Designing a minibinder against fungal LSm8

The starting design is a 91-residue minibinder that lays a helix and a strand against its target, the fungal U6 snRNA-associated Sm-like protein LSm8.

Starting design: QSKKRRKRKRPVLATITLDLKKNTLTIRENGKSEIVEIDIKTASPDEIENPILRDAFRFYLNHRDIFEPLAKEKGGKVVIRAQEIEEVEVN

Target: MSLLQPYIDLTVLVTTIDGRVLVGKLIGTDQTSNIILQHCSERVFSAEGTEIVPLGLFLLRGDNVCTIGEVDTEKEEATDFTEIRADPLQEAVL

A model of the two together, with the target as the first chain:
Amino acid sequence: MSLLQPYIDLTVLVTTIDGRVLVGKLIGTDQTSNIILQHCSERVFSAEGTEIVPLGLFLLRGDNVCTIGEVDTEKEEATDFTEIRADPLQEAVL
Amino acid sequence: QSKKRRKRKRPVLATITLDLKKNTLTIRENGKSEIVEIDIKTASPDEIENPILRDAFRFYLNHRDIFEPLAKEKGGKVVIRAQEIEEVEVN
Repeated sequence: MSLLQPYIDLTVLVTTIDGRVLVGKLIGTDQTSNIILQHCSERVFSAEGTEIVPLGLFLLRGDNVCTIGEVDTEKEEATDFTEIRADPLQEAVL
Repeated sequence: QSKKRRKRKRPVLATITLDLKKNTLTIRENGKSEIVEIDIKTASPDEIENPILRDAFRFYLNHRDIFEPLAKEKGGKVVIRAQEIEEVEVN
């Protein structure tokens, strides 16, 4: 099915093919890996600092997803996960 | 990027409105004045030309259990933002 099912109901950081960074709660996905993020925000990095842009309910097309990973919901510091395929949701030994 | 007076945070964005009381799904794309609307009771996803609207409608059809609670909280409407696949433009 979708590789994104294990992320349902988790707060995730998603990077897009065009270089955006989105953080939100993954509440839905479909067979083409489109996803819906609740309380989504975009992290915008610039020479002037990092801005957080609230987006609310956000539909991201599956072919625009580059990486996805679970994040600490209480920290601003998010780290890209390089791949979304077999990456563990829970600190499985690598 | 060279100096710009300001930088847009979200240069490309589409807004999709699902109205469950009117049974419509509507898209407005950034930079376009035209609004495309479909009737969710009669439309077929395969007949929708706009790819973002088509994907949103398919998502709605497959996930009504997500959209019904959200719409109830918002008076029957759900506003969904989506990004276009296209480029970033600087001023």

All structures and outcomes here are computational predictions rather than laboratory measurements.

The binder's fourth strand pairs with the target through backbone hydrogen bonds from R81 to target L57 and L59. On its second helix, F59 covers a patch including target T29, D30, N34 and I36, H63 hydrogen-bonds to the backbone of target T29, and I66 rests on target I27. Binder D55 forms a salt bridge with target R61.

What does L13→F do on the binder's first strand? The design ranks about the same, so the start remains the current lead. Leucine touches target F58, while phenylalanine lies against target R20, apparently trading one contact for another of similar value.

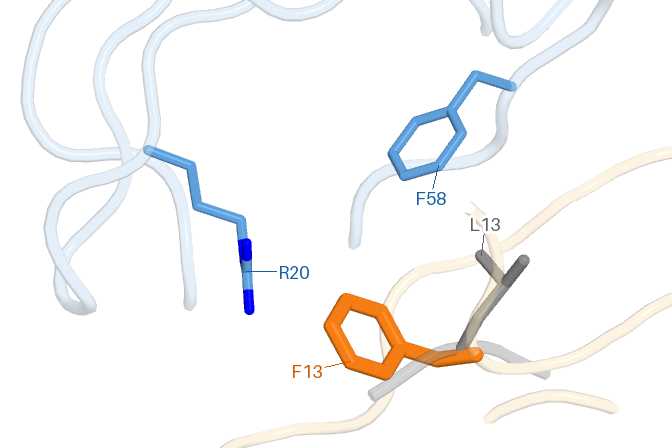
L13→F near target R20 and F58, with the old side chain gray, the new one orange and target residues blue. Each close-up shows one of several predicted models, with close polar atoms joined by dashes; the text counts only contacts that most of the models share.

What if that change joins two on the second helix, as L13→F + F59→M + H63→Y? Predicted affinity increases, and this becomes the current lead. The pose shifts, and M59 keeps only target N34 and L59 from the old phenylalanine's patch. Y63 moves onto target D30, N34, I36 and L59 and hydrogen-bonds to D30. Flexible methionine may leave room for the tyrosine ring, although the gain cannot be assigned to any one change.

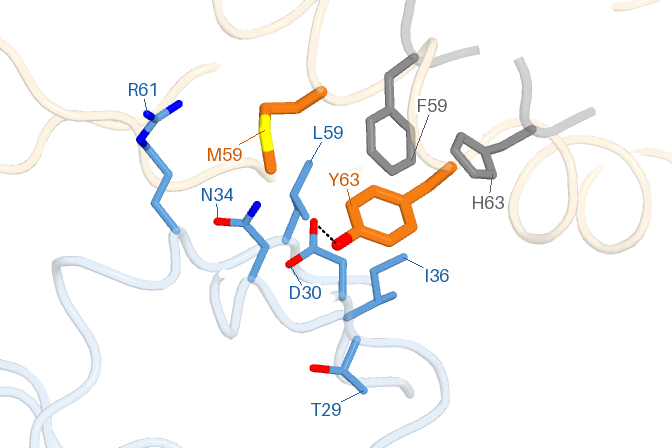
F59→M + H63→Y near target D30, N34, I36 and L59, with the old binder laid onto the new pose.

How does M59→I + I66→S + Q83→M fare? Predicted binding is essentially unchanged, and the lead stays. In a shifted pose, I59 spreads across target G28, T29, D30, N34 and I36, while S66 still reaches target I27. On the fourth strand, M83 touches target R20 and F58 but lacks glutamine's hydrogen bond to target N64. Gains and losses may cancel.

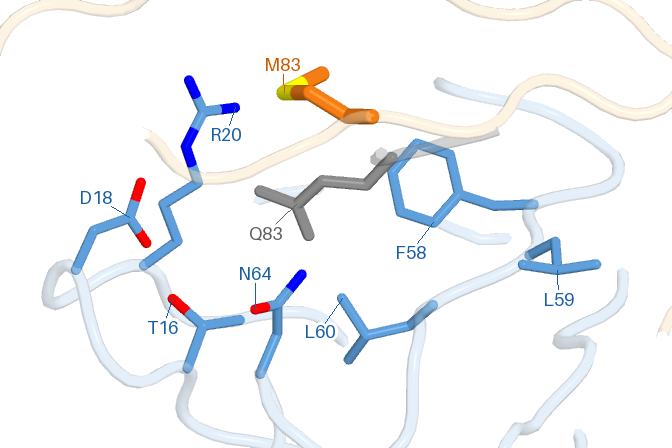
Q83→M among target residues including R20, F58, L60 and N64.

Does D55→W, on the second helix, alter the ranking? It makes little difference and is not kept. In the current lead, aspartate only grazes target R61, whereas tryptophan lies across target L59, L60 and R61. Covering more surface is not enough here to raise predicted affinity.

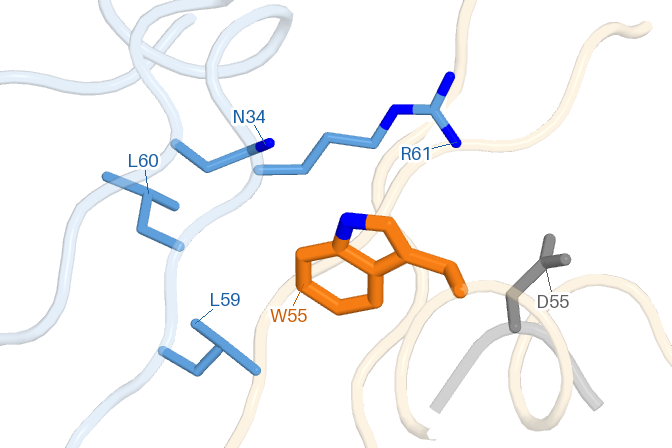
D55→W beside target N34, L59, L60 and R61.

What follows from K9→R + F67→Y + R81→V? The design ranks far worse and is set aside. In the current lead, K9 on the first strand forms a salt bridge with target D63, F67 on the second helix meets target I36 and L57, and R81 lies along target L55 and F58. The variant cannot be placed reliably, so its contacts are unknown. A hydroxyl in a nonpolar spot or a shortened side chain at 81 could hurt, but neither is isolated here.

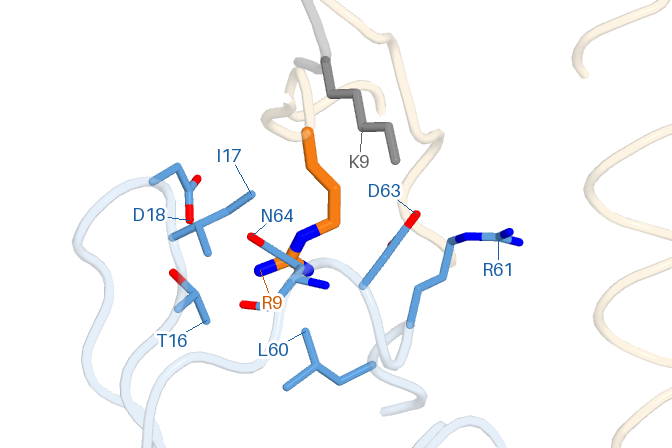
K9→R near target D18, R61 and D63, with the variant laid onto the earlier design's pose.

What about pairing the tryptophan with changes on the fourth strand, as D55→W + E84→Q + I85→P? This design ranks better and takes the lead. W55 again covers target L59, L60 and R61, and now hydrogen-bonds to target N34. Position 84 gives up a salt bridge to target R61, and position 85 lets go of target R61 and N64. Since tryptophan alone is neutral, the strand changes seem to matter, perhaps by letting it settle differently, but their separate effects are unknown.

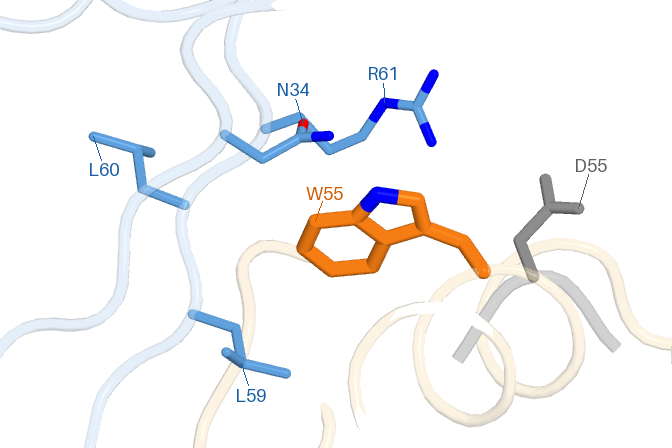
D55→W alongside target N34, L59, L60 and R61.

How does the design respond to P85→L? The change is predicted to boost binding and is carried forward. Proline makes no lasting contact, whereas leucine reaches target I17, D63 and N64. Leucine offers a nonpolar partner for I17 and generally suits a strand better than proline, and either property could help.

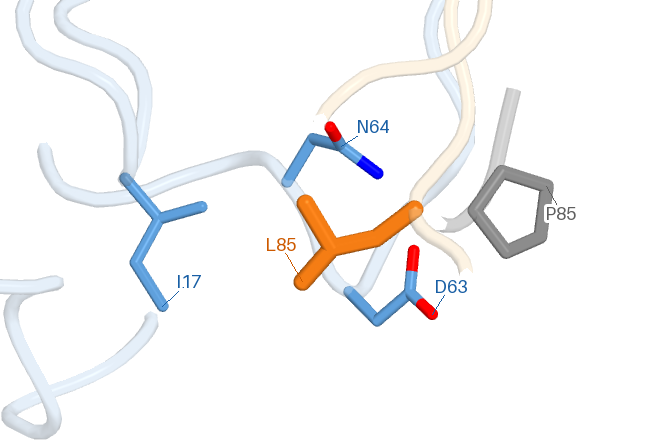
P85→L near target I17, D63 and N64, with the old binder laid onto the new pose.

What is the effect of N30→P, in a binder loop? Predicted affinity decreases, so asparagine stays. Neither residue holds on to the target, but elsewhere Y63 loses its hydrogen bond to target D30 and I66 leaves target I36. Proline restricts the backbone and may disturb the interface indirectly.

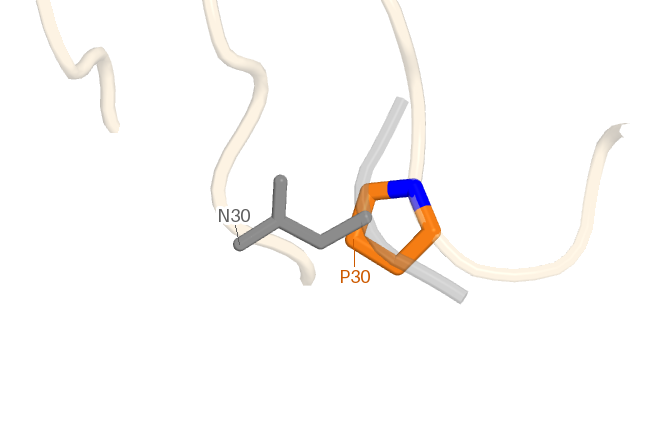
N30→P in its loop, with no target residue close enough to draw.

And S44→K, in another loop? This design ranks better and becomes the current lead. Neither serine nor lysine has a persistent partner on the target, so the contacts do not explain the gain.

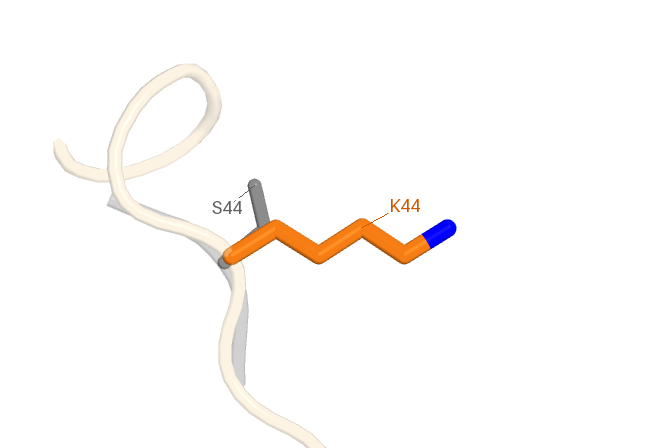
S44→K in its loop, with no target residue close enough to draw.

Where does K22→T + W55→R + Y63→N land? It ranks far below the current lead and is dropped. Loop position 22 is off the interface in both designs. R55 loses tryptophan's contacts with target L59 and L60 and brings a positive charge close to target R61. N63 keeps the hydrogen bond to the backbone of target T29 but no longer covers the surrounding patch. Repulsion and lost packing are both plausible causes.

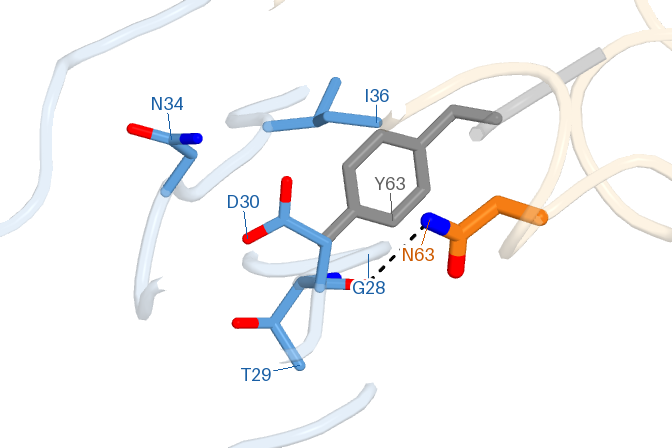
Y63→N beside target G28, T29, D30, N34 and I36.

What happens when three starting residues return, as F13→L + M59→F + Q84→E? Predicted affinity falls sharply, and the lead is unchanged. Beforehand, F13 touches target R20, M59 touches target N34 and L59, and Q84 rests on target R61. Afterward there is no dependable pose to inspect. Phenylalanine fits at 59 in the starting design but might now compete with Y63 for the same patch, though the other changes could also be responsible.

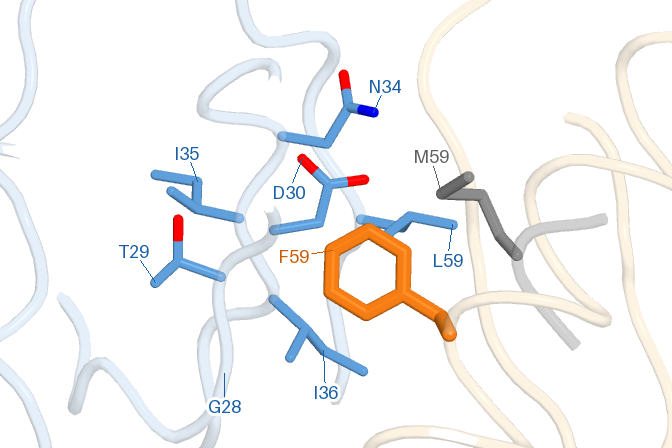
M59→F near target residues including D30, N34, I36 and L59.

How does K9→M + F13→G + Q84→N compare? It ranks worse and is not adopted. Position 9 now has no stable contact with either side chain, and N84 stays on target R61, adding a hydrogen bond. Glycine at 13 removes the ring from target R20 and tends to destabilize strands, which makes it a reasonable but unproven suspect.

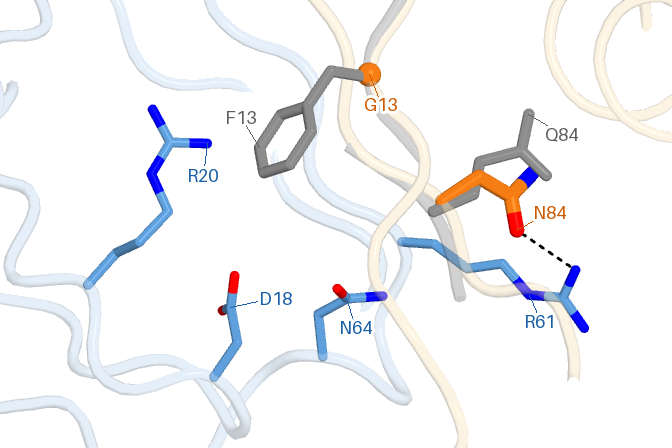
Q84→N + F13→G near target D18, R20, R61 and N64.

What does K74→D do on the second helix? It is predicted to diminish binding, so lysine remains. Neither side chain engages the target, and the contacts offer no explanation. The reversed charge or aspartate's weaker preference for helices might contribute.

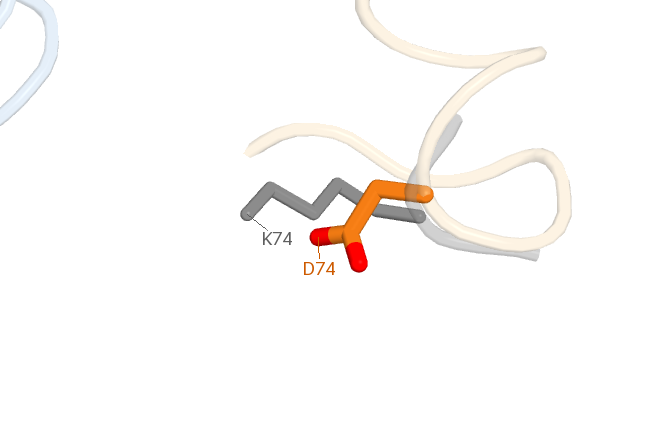
K74→D on the second helix, with no target residue close enough to draw.

How does I66→S fare by itself? The design ranks far worse, and isoleucine is retained. Isoleucine sits against target I27, which the small, polar serine hardly reaches, and nearby Y63 loses its hold on target D30. This nonpolar contact may steady the helix. The earlier design containing S66 held level, but it had other changes and a shifted pose, so the cost seems to depend on context.

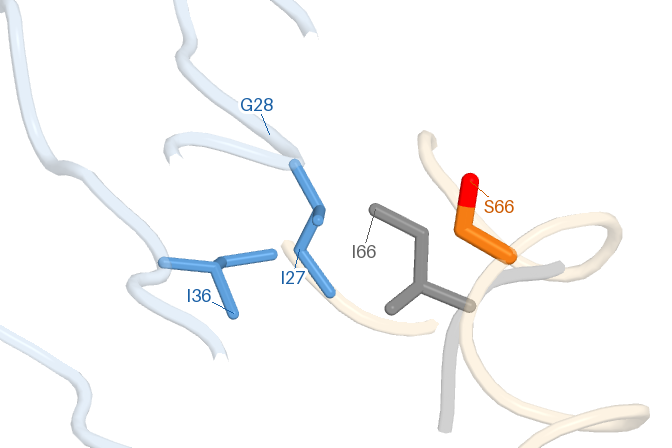
I66→S next to target I27, G28 and I36.

What comes of removing a hydroxyl with Y63→F? Predicted affinity holds steady, and the current lead keeps its tyrosine. Phenylalanine lacks the hydrogen bonds to target T29 and D30 but still covers target G28, T29, D30 and I36, while binder N62 picks up a hydrogen bond to D30. This suggests that the ring matters more than the hydroxyl, or that the neighbor compensates.

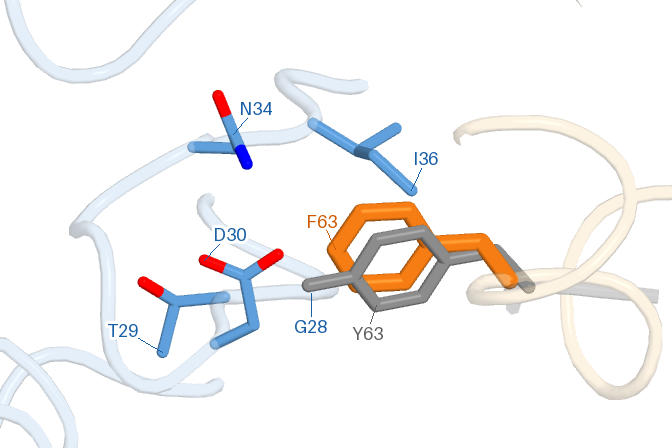
Y63→F beside target G28, T29, D30, N34 and I36.

What about R81→I, on the fourth strand? Predicted affinity decreases steeply, and arginine stays. Isoleucine preserves the backbone pairing with target L57 and L59 and still touches target F58. It loses both the packing against target L55 and the hydrogen bond to that residue's backbone, so arginine's length and polar tip appear important.

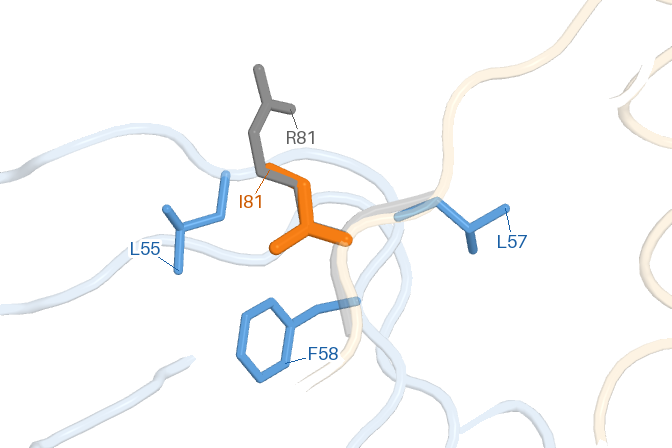
R81→I near target L55, L57 and F58.

The best design overall is the one that introduced S44→K. Relative to the start, it carries L13→F + S44→K + D55→W + F59→M + H63→Y + E84→Q + I85→L. It ranks far better than the start, and its interface is predicted with confidence.

Final design: QSKKRRKRKRPVFATITLDLKKNTLTIRENGKSEIVEIDIKTAKPDEIENPILRWAFRMYLNYRDIFEPLAKEKGGKVVIRAQQLEEVEVN

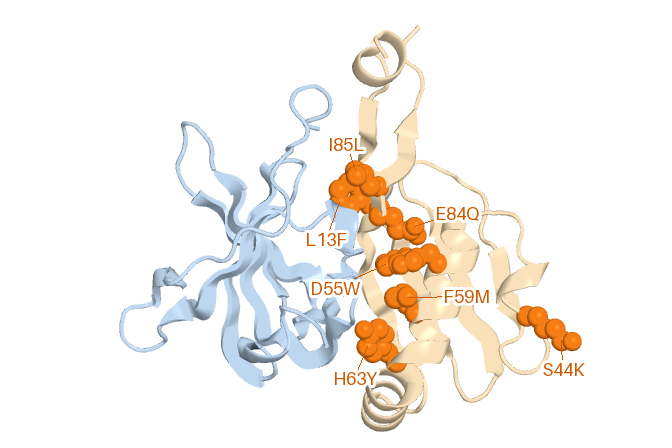
The final complex, with the target pale blue, the binder pale orange and side chains that differ from the start as orange spheres.

The predictions favor a binder that pairs a strand with the backbone of target L57, L59 and R61. Along that strand, they prefer arginine at 81, reaching target L55, and leucine over proline at 85, beside target I17. Glutamine at 83 supplies hydrogen bonds to target D18 and N64, though its own contribution is not isolated.

On the helix, they favor an aromatic ring at 63, either tyrosine or phenylalanine, and a nonpolar side chain at 66 against target I27. W55 over target L59 to R61, flexible M59, F67 on target I36 and L57, and the first strand's F13 on target R20 also belong to the best design, but their support comes only from combined changes. Away from the interface, lysines at 44 and 74 are favored for unclear reasons. The predictions argue against short branched residues at 81, serine alone at 66 and proline at 30, and more tentatively against a positive charge at 55, a small polar residue at 63 and glycine at 13.